Editing a minibinder against enterobactin synthase component D

The target is enterobactin synthase component D from Rhodobacterales.

Target sequence: MMQPASSVMLGLALLRPLLGAEVAVAATDPRSAGNRALPEEADELPRATVKRRRDFAAGRVAAHRAMRGLGGPVGPVRIGSDRAPVWPEGLTGSISHCETACLAAVARSDRVRALGVDVEEDAGLETDLVATICSETERAWLSGLARAQAGRMARLIFSAKECAYKCQYGQSRTLFGFEMLEISPDLSTGRFEARFAAAVPPFAAGTRLAGRFAIGAGLIVTAMSLPA

Starting binder: MLSEEELEELQSQNEQQKELFQEMYNSYKEHPDEYSDKFFDEVFEFLIKFYEKQGDKEALEELYIVIKQINEVRENKKK

The two are predicted to dock like this:
Amino acid sequence: MMQPASSVMLGLALLRPLLGAEVAVAATDPRSAGNRALPEEADELPRATVKRRRDFAAGRVAAHRAMRGLGGPVGPVRIGSDRAPVWPEGLTGSISHCETACLAAVARSDRVRALGVDVEEDAGLETDLVATICSETERAWLSGLARAQAGRMARLIFSAKECAYKCQYGQSRTLFGFEMLEISPDLSTGRFEARFAAAVPPFAAGTRLAGRFAIGAGLIVTAMSLPA
Amino acid sequence: MLSEEELEELQSQNEQQKELFQEMYNSYKEHPDEYSDKFFDEVFEFLIKFYEKQGDKEALEELYIVIKQINEVRENKKK
């Protein structure tokens, strides 16, 4: 099990290189009891388990740290009726967590149109989920890999889809499933593309969004930004 | 032939990378028991490969400085 200081530093080390200097990044450990959401944020959390409250607080603290990295001020990140985070005016961002790390990326909305971040444990995707999450094209790509690597690359595809979905959601405001995005990873460069399988306004069918990923020391991190 | 904006972005990215490397060093000094040798081996391996593929010689030079600094602290603690 990863220790608290090293899990925060691992998350930062994997995420920082994936995003430009205009994006502030921060990490917290969701296992820490010391993370506290703002009162305005906590009031929006109904009968949540202790674990859910800790995960939520860790994510919000990471977001607040990133806001301070932009020069402040820190404001509440509320939950919208669609369950997406609502960022303070003039800011855009993304939050993600796994068991050992929470990551946040925040930027001024006049510099960055949208952000997506995802963090996963570096473990094989459950075999019974591959057909649900990965397209035929993606599964064909996976079939050319050794079995252990294929499972982990399926997890990378899942992470990239979560990352791209979150990044574009503020633009389309459309719920869609895994089939809407085709992921093409480039393992040699740490880049991926997410391609729209059909039109999701304002995105035309075939539109490609570019993202980056890092894998190390038990984590997979994906990140994406859309320019202003 | 980089534009003025592109040159400023490169300089800002180098400063962000230096901040990250300095935070790693400071975190280790303050919390050495929370770091394993495996952490450093895997994180440094990732960063070295990443910046090598980017062709970012400045980031690699800064990274090797931090690696040396951390290793010196580790050597001194064994004494």
């Amino acid at each position: 099990m990863m220790q608290p200081a090293s899990s925060v530093m691992l998350g930062l080390a994997l995420l920082r290189p994936l995003l430009g200097a205009e994006v502030a990044v921060a990490a917290t450990d969701p296992r820490s009891a010391g993370n506290r959401a703002l009162p305005e944020e906590a009031d929006e959390l109904p009968r949540a388990t202790v674990k859910r409250r800790r995960d939520f607080a860790a994510g919000r603290v990471a977001a607040h740290r990133a806001m301070r990295g932009l020069g402040g001020p820190v404001g509440p990140v509320r939950i919208g009726s669609d369950r997406a985070p609502v960022w303070p005016e003039g800011l855009t961002g993304s939050i993600s967590h796994c068991e050992t790390a929470c990551l946040a990326a925040v930027a001024r909305s006049d510099r960055v149109r949208a952000l997506g971040v995802d963090v996963e444990e570096d473990a094989g995707l459950e075999t019974d989920l591959v057909a649900t999450i990965c397209s035929e094209t993606e599964r064909a790509w996976l079939s050319g890999l050794a079995r252990a690597q294929a499972g982990r690359m399926a997890r990378l595809i899942f992470s990239a889809k979560e990352c791209a979905y979150k990044c574009q959601y503020g633009q389309s405001r459309t719920l869609f499933g895994f089939e809407m995005l085709e992921i093409s990873p480039d393992l040699s460069t740490g880049r991926f593309e997410a391609r729209f399988a059909a039109a999701v306004p304002p995105f035309a069918a075939g539109t490609r969004l570019a993202g980056r990923f890092a894998i190390g020391a038990g984590l997979i991190v994906t990140a994406m930004s859309l320019p202003a | 032939m980089l534009s003025e904006e592109e040159l400023e972005e490169l300089q800002s990215q180098n400063e962000q990378q230096k901040e990250l490397f300095q935070e790693m060093y400071n975190s280790y000094k303050e919390h050495p028991d929370e770091y394993s040798d495996k952490f450093f081996d895997e994180v440094f391996e990732f960063l070295i490969k990443f910046y090598e593929k980017q062709g970012d010689k400045e980031a690699l030079e800064e990274l090797y400085i931090v690696i040396k600094q951390i290793n010196e602290v580790r050597e001194n603690k064994k004494k």

Every structure and every effect on binding described here comes from computation, with nothing measured at the bench.

What does Gln16Asp + Glu34Asn + Lys53Glu do to the starting binder, our first baseline? Gln16 hydrogen-bonds to target Arg16, Glu34 to target Ala5 and Ser6, and Lys53 to the backbone of target Ser188.

Result: The mutant is predicted to bind worse and is dropped. It has no reliable bound pose, perhaps because those hydrogen bonds are disturbed, but no single edit can be blamed.

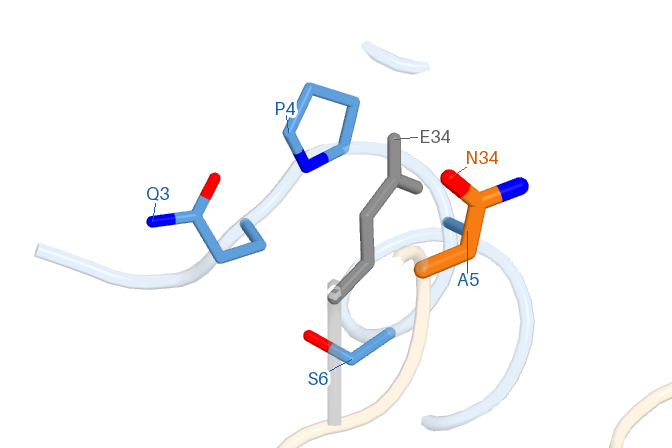
Glu34Asn laid onto the baseline pose, with the old side chain gray, the new one orange, and target Gln3, Pro4, Ala5 and Ser6 blue. The close-ups each come from a single predicted structure, whose polar contacts are dashed; the discussion ignores those that don't recur across predictions.

How does Met24Phe + Tyr35Met + Glu42Leu + Val43Ile fare? Met24 and Tyr35 both touch target Met9, Glu42 hydrogen-bonds to the backbone of target Ala217, and Val43 grazes target Leu10 and Ala13.

Result: The predicted effect is negative, so the baseline stays. The mutant cannot be placed with confidence. Leucine cannot make Glu42's side-chain hydrogen bond, which is one possible cause.

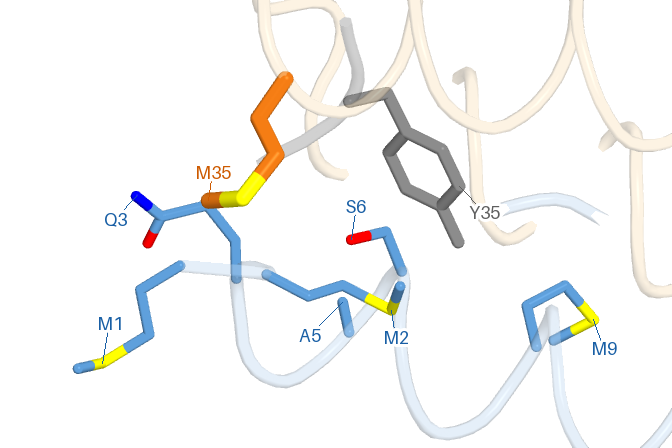
Tyr35Met laid onto the baseline pose, near target Ala5, Ser6 and Met9.

What about Gln16Asn alone? It shortens the side chain that hydrogen-bonds to target Arg16 and rests against target Ala21.

Result: The modelled interface improves, and this mutant becomes the baseline. Asn16 touches both residues but loses the hydrogen bond, so the contacts do not explain the gain.

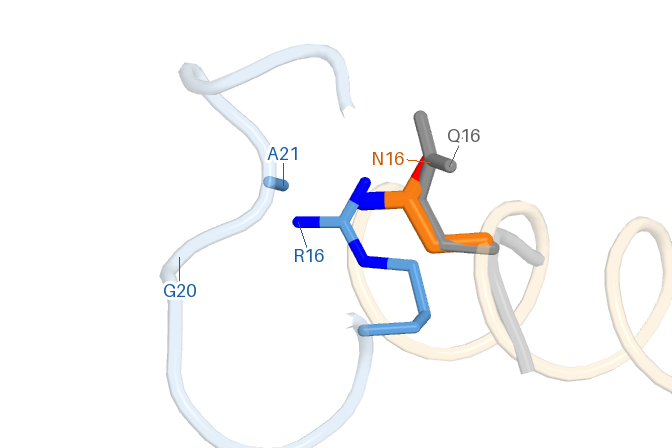
Gln16Asn beside target Arg16, Gly20 and Ala21.

What happens with Phe39Pro, in the binder's second helix? Phe39 lies against target Met2, Ser6, Met9 and Leu10.

Result: The edit is predicted to boost binding and is kept. Pro39 meets target Ala217, while binder Gln13, Met24 and Phe40 gain contacts with target Ala21, Ala13 and Leu10, respectively. Binder His31 and Glu34 let go of target Ala5. Proline is often tolerated near the start of a helix, and its smaller ring may let the binder settle differently.

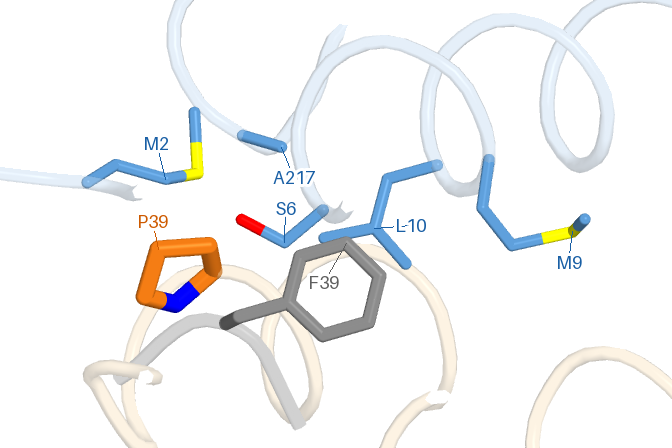
Phe39Pro with target Met2, Ser6, Met9, Leu10 and Ala217.

And Phe40Asp, next door? The Phe40 ring now sits against target Leu10.

Result: The mutant is predicted to bind far worse, and Phe40 stays. No dependable pose emerges, probably because a charge is costly to bury against leucine.

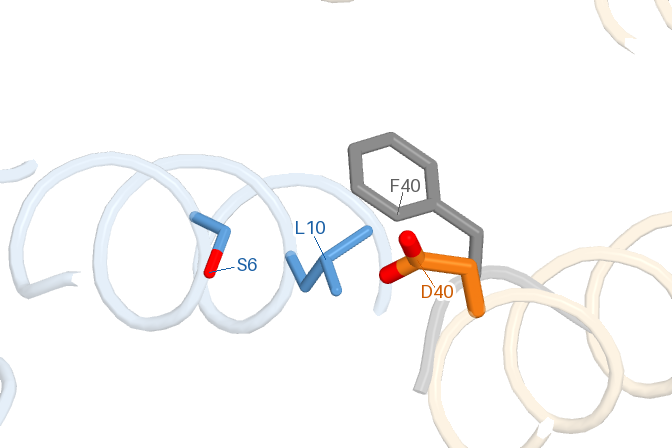
Phe40Asp laid onto the baseline pose, with target Ser6 and Leu10.

What comes of Tyr35Asn + Phe50Met + Tyr51Leu? Tyr35 touches target Ala5 and Ser6, Phe50 touches target Pro17 and Arg212, and Tyr51 just reaches the same proline.

Result: Predicted binding is about the same, and the baseline is retained. Asn35 shifts to target Met1, Met50 keeps target Pro17, and Leu51 has no lasting contact. Binder Ser27 gains a hydrogen bond to target Ser6, which may help offset the lost aromatic packing.

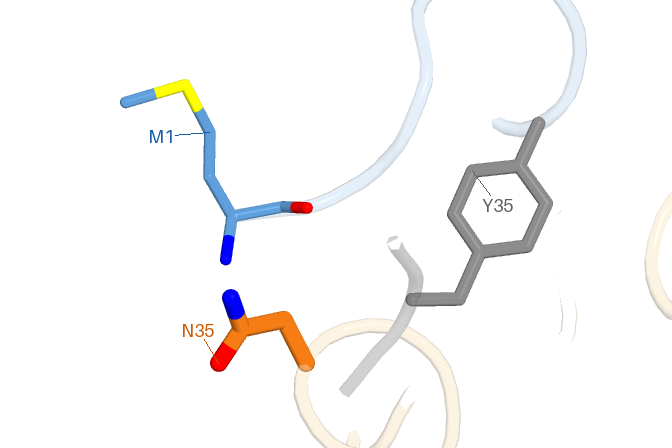
Tyr35Asn near target Met1, with the old binder laid onto the new pose.

What does Glu42Ala do? From the second helix, Glu42 hydrogen-bonds to the backbone of Ala217 in a target loop.

Result: The modelled interface deteriorates sharply, so the edit is rejected. The binder's placement becomes uncertain. Alanine's methyl group cannot hydrogen-bond, which suggests that the glutamate helps anchor this helix.

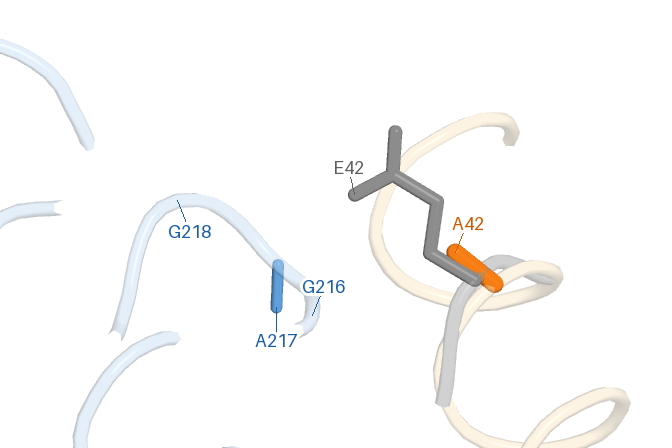
Glu42Ala beside target Gly216, Ala217 and Gly218.

How about Asn26Lys? Asn26, in the first helix, has no consistent contact with the target.

Result: The predicted effect is neutral, and Asn26 remains. Lysine finds no steady partner either, which probably explains why little changes.

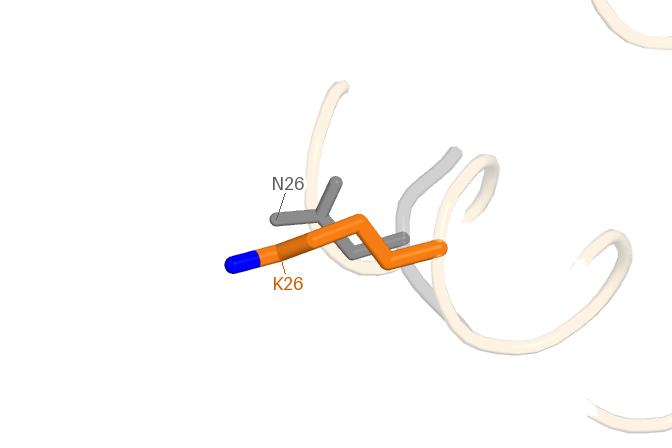
Asn26Lys, with no target residue close enough to draw.

What if Asn16Gln restores the original residue? In the current baseline, Asn16 only brushes target Arg16 and Ala21.

Result: This mutant is predicted to bind better and takes over as the baseline. Gln16 hydrogen-bonds to target Arg16 and the backbone of target Ala21. Asparagine was favored before Phe39Pro, so the preferred length seems to depend on how the binder sits.

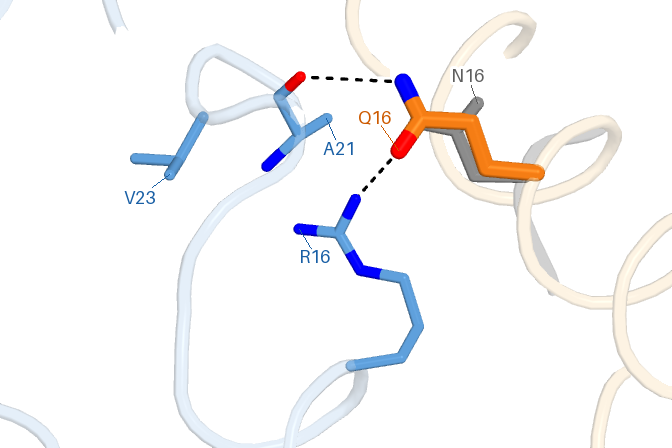
Asn16Gln with target Arg16, Ala21 and Val23.

Where does Glu9Asp + Tyr35Leu + Val43Leu lead? Glu9 forms a salt bridge with target Arg111, Tyr35 touches target Ser6, and Val43 nestles against target Leu10 and Leu14.

Result: The predicted effect is strongly negative, and none of the edits is kept. There is no trustworthy pose to inspect. Aspartate may fall short of the arginine, or leucine may crowd the space that valine filled.

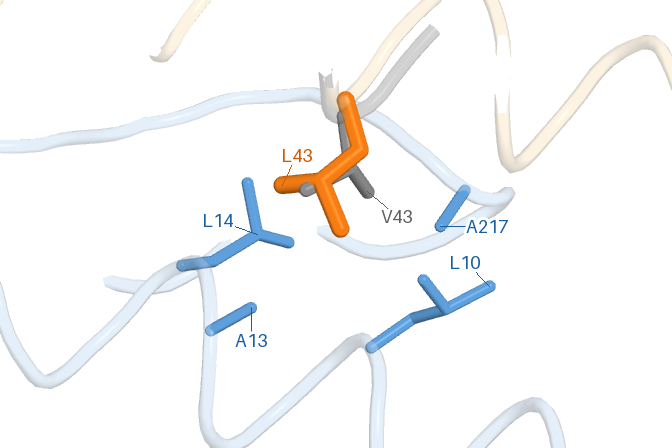
Val43Leu among target Leu10, Ala13, Leu14 and Ala217.

How does Gln13Met + Phe46Ile + Tyr51Asn compare? Gln13 touches target Ala21, Phe46 lies against target Leu14 and Ala214, and Tyr51 skims target Pro17.

Result: The edits are predicted to diminish binding and are set aside. Met13 reaches target Arg16, Gly20 and Ala21, but Ile46 only grazes target Leu14 and Ile215, and Asn51 makes no steady contact. Thinner packing at position 46 is a plausible cause, though it is not tested alone.

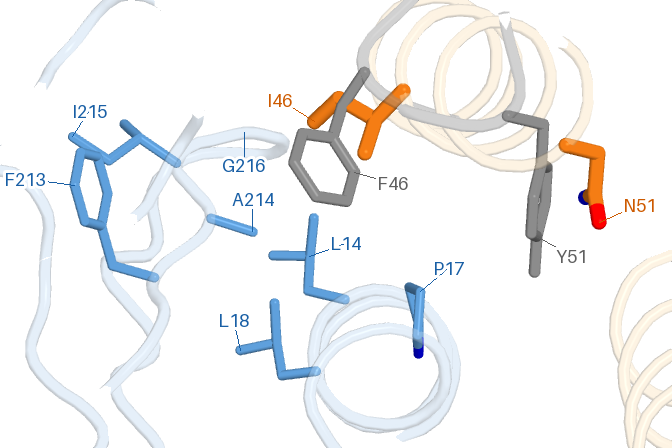
Phe46Ile and Tyr51Asn with target Leu14, Pro17, Ala214 and Ile215.

What follows from Glu9Trp + Met24Ala + Glu34Trp? Glu9 pairs with target Arg111, Met24 rests on target Met9 and Ala13, and Glu34 lightly touches target Gln3 and Pro4.

Result: The mutant is predicted to bind much worse, so the baseline holds. Its pose is unresolved. A lost salt bridge, reduced packing and the bulky tryptophans could each contribute.

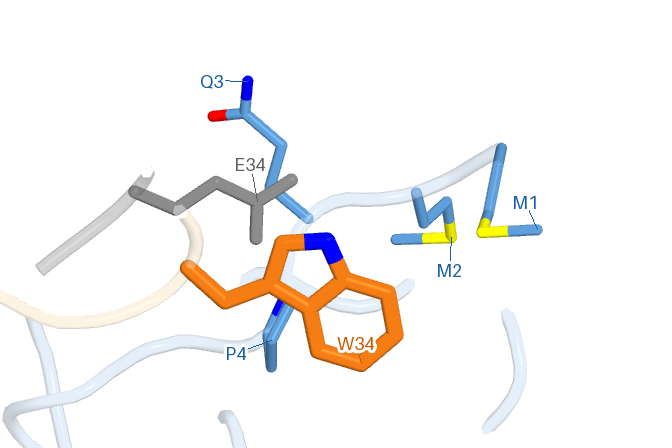
Glu34Trp laid onto the baseline pose, near target Met1, Met2, Gln3 and Pro4.

What does Phe40Met + Lys53Arg + Asn76Glu change? Phe40 contacts target Leu10, Lys53 hydrogen-bonds to the backbone of target Ser188, and Asn76, in the third helix, has no regular target partner.

Result: The predicted effect is positive, and all three edits enter the baseline. Arg53 keeps the hydrogen bond and adds contact with target Thr189, Met40 just brushes target Leu10, and Glu76 stays unengaged. Binder Glu34 regains its hydrogen bond to target Ala5, while binder Gln16 loses its bond to target Arg16. Arginine's reach may help, but the gain belongs to the set.

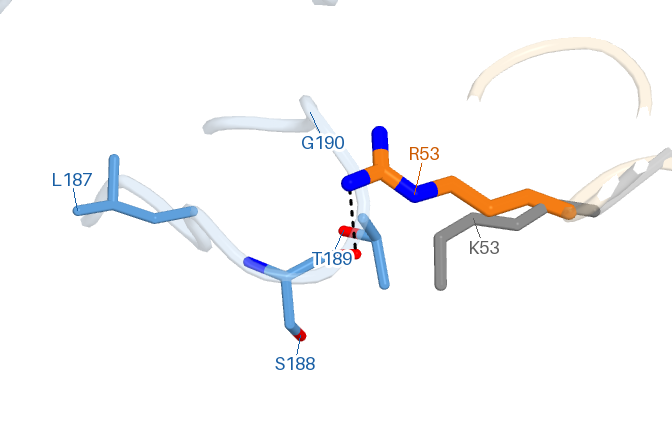
Lys53Arg beside target Leu187, Ser188, Thr189 and Gly190.

What is the effect of Gln17Met? Gln17, in the first helix, makes no lasting contact with the target.

Result: Predicted binding is essentially unchanged, and the baseline keeps Gln17. Met17 leans on target Arg16, and binder Gln16 recovers its hydrogen bond to that arginine. Why this brings no gain is unclear.

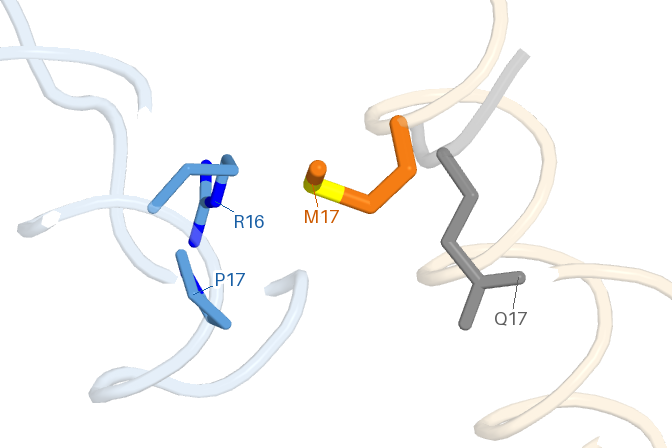
Gln17Met with target Arg16 and Pro17.

What about that edit within Ser12Ala + Gln17Met + Phe21Leu + Gln54Glu? Ser12 grazes target Ala21 and Gln54 grazes target Arg212, while Gln17 and Phe21 have no steady target partners.

Result: The modelled interface improves, and all four edits are kept. Glu54 forms salt bridges with target Arg191 and Arg212, and Met17 lies against target Arg16 and Pro17. Ala12 and Leu21 add no contacts. Since Gln17Met alone was neutral, the charge pairing is the likeliest explanation, although no mutant isolates it.

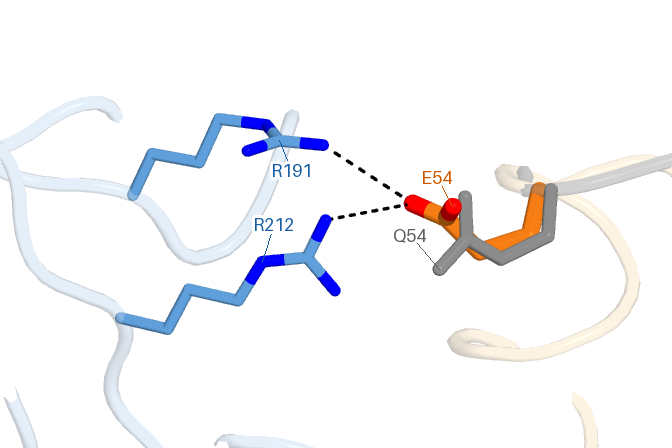
Gln54Glu with target Arg191 and Arg212.

This last mutant is the best design overall and is predicted to bind far better than the start, in a confidently modelled pose. It carries Ser12Ala + Gln17Met + Phe21Leu + Phe39Pro + Phe40Met + Lys53Arg + Gln54Glu + Asn76Glu.

Final binder: MLSEEELEELQAQNEQMKELLQEMYNSYKEHPDEYSDKPMDEVFEFLIKFYEREGDKEALEELYIVIKQINEVREEKKK

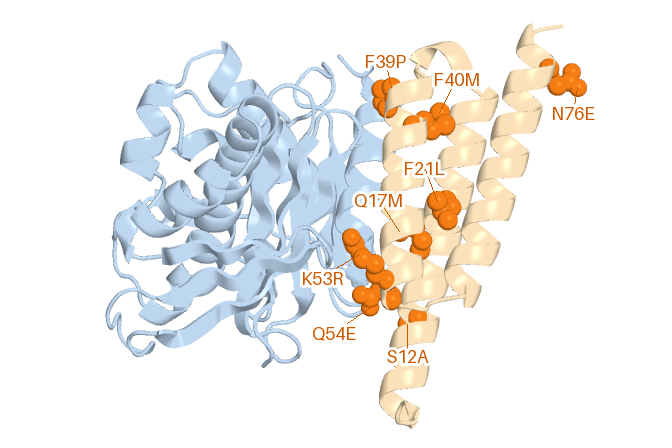
The whole final complex, with the target pale blue, the binder pale orange and side chains that differ from the start as orange spheres.

The predictions favor a binder that covers the target helix from Met9 to Pro17 with nonpolar side chains, here binder Met17, Leu20, Met24, Met40, Val43, Phe46 and Phe50. Beside this patch, they prefer proline to phenylalanine at binder position 39.

They also favor polar anchors at the rim: Glu42 for the backbone of target Ala217, and an amide at binder position 16 for target Arg16 and Ala21, preferably glutamine once Pro39 is present. Arg53 at the target's Ser188 loop and Glu54 facing target Arg191 and Arg212 look useful too, though only combined edits support them.

The clearest things to avoid are aspartate at binder position 40 and trimming Glu42 to alanine. With less certainty, the predictions also discourage shrinking binder Met24 or Phe46, enlarging Val43, or giving up Glu9's pairing with target Arg111.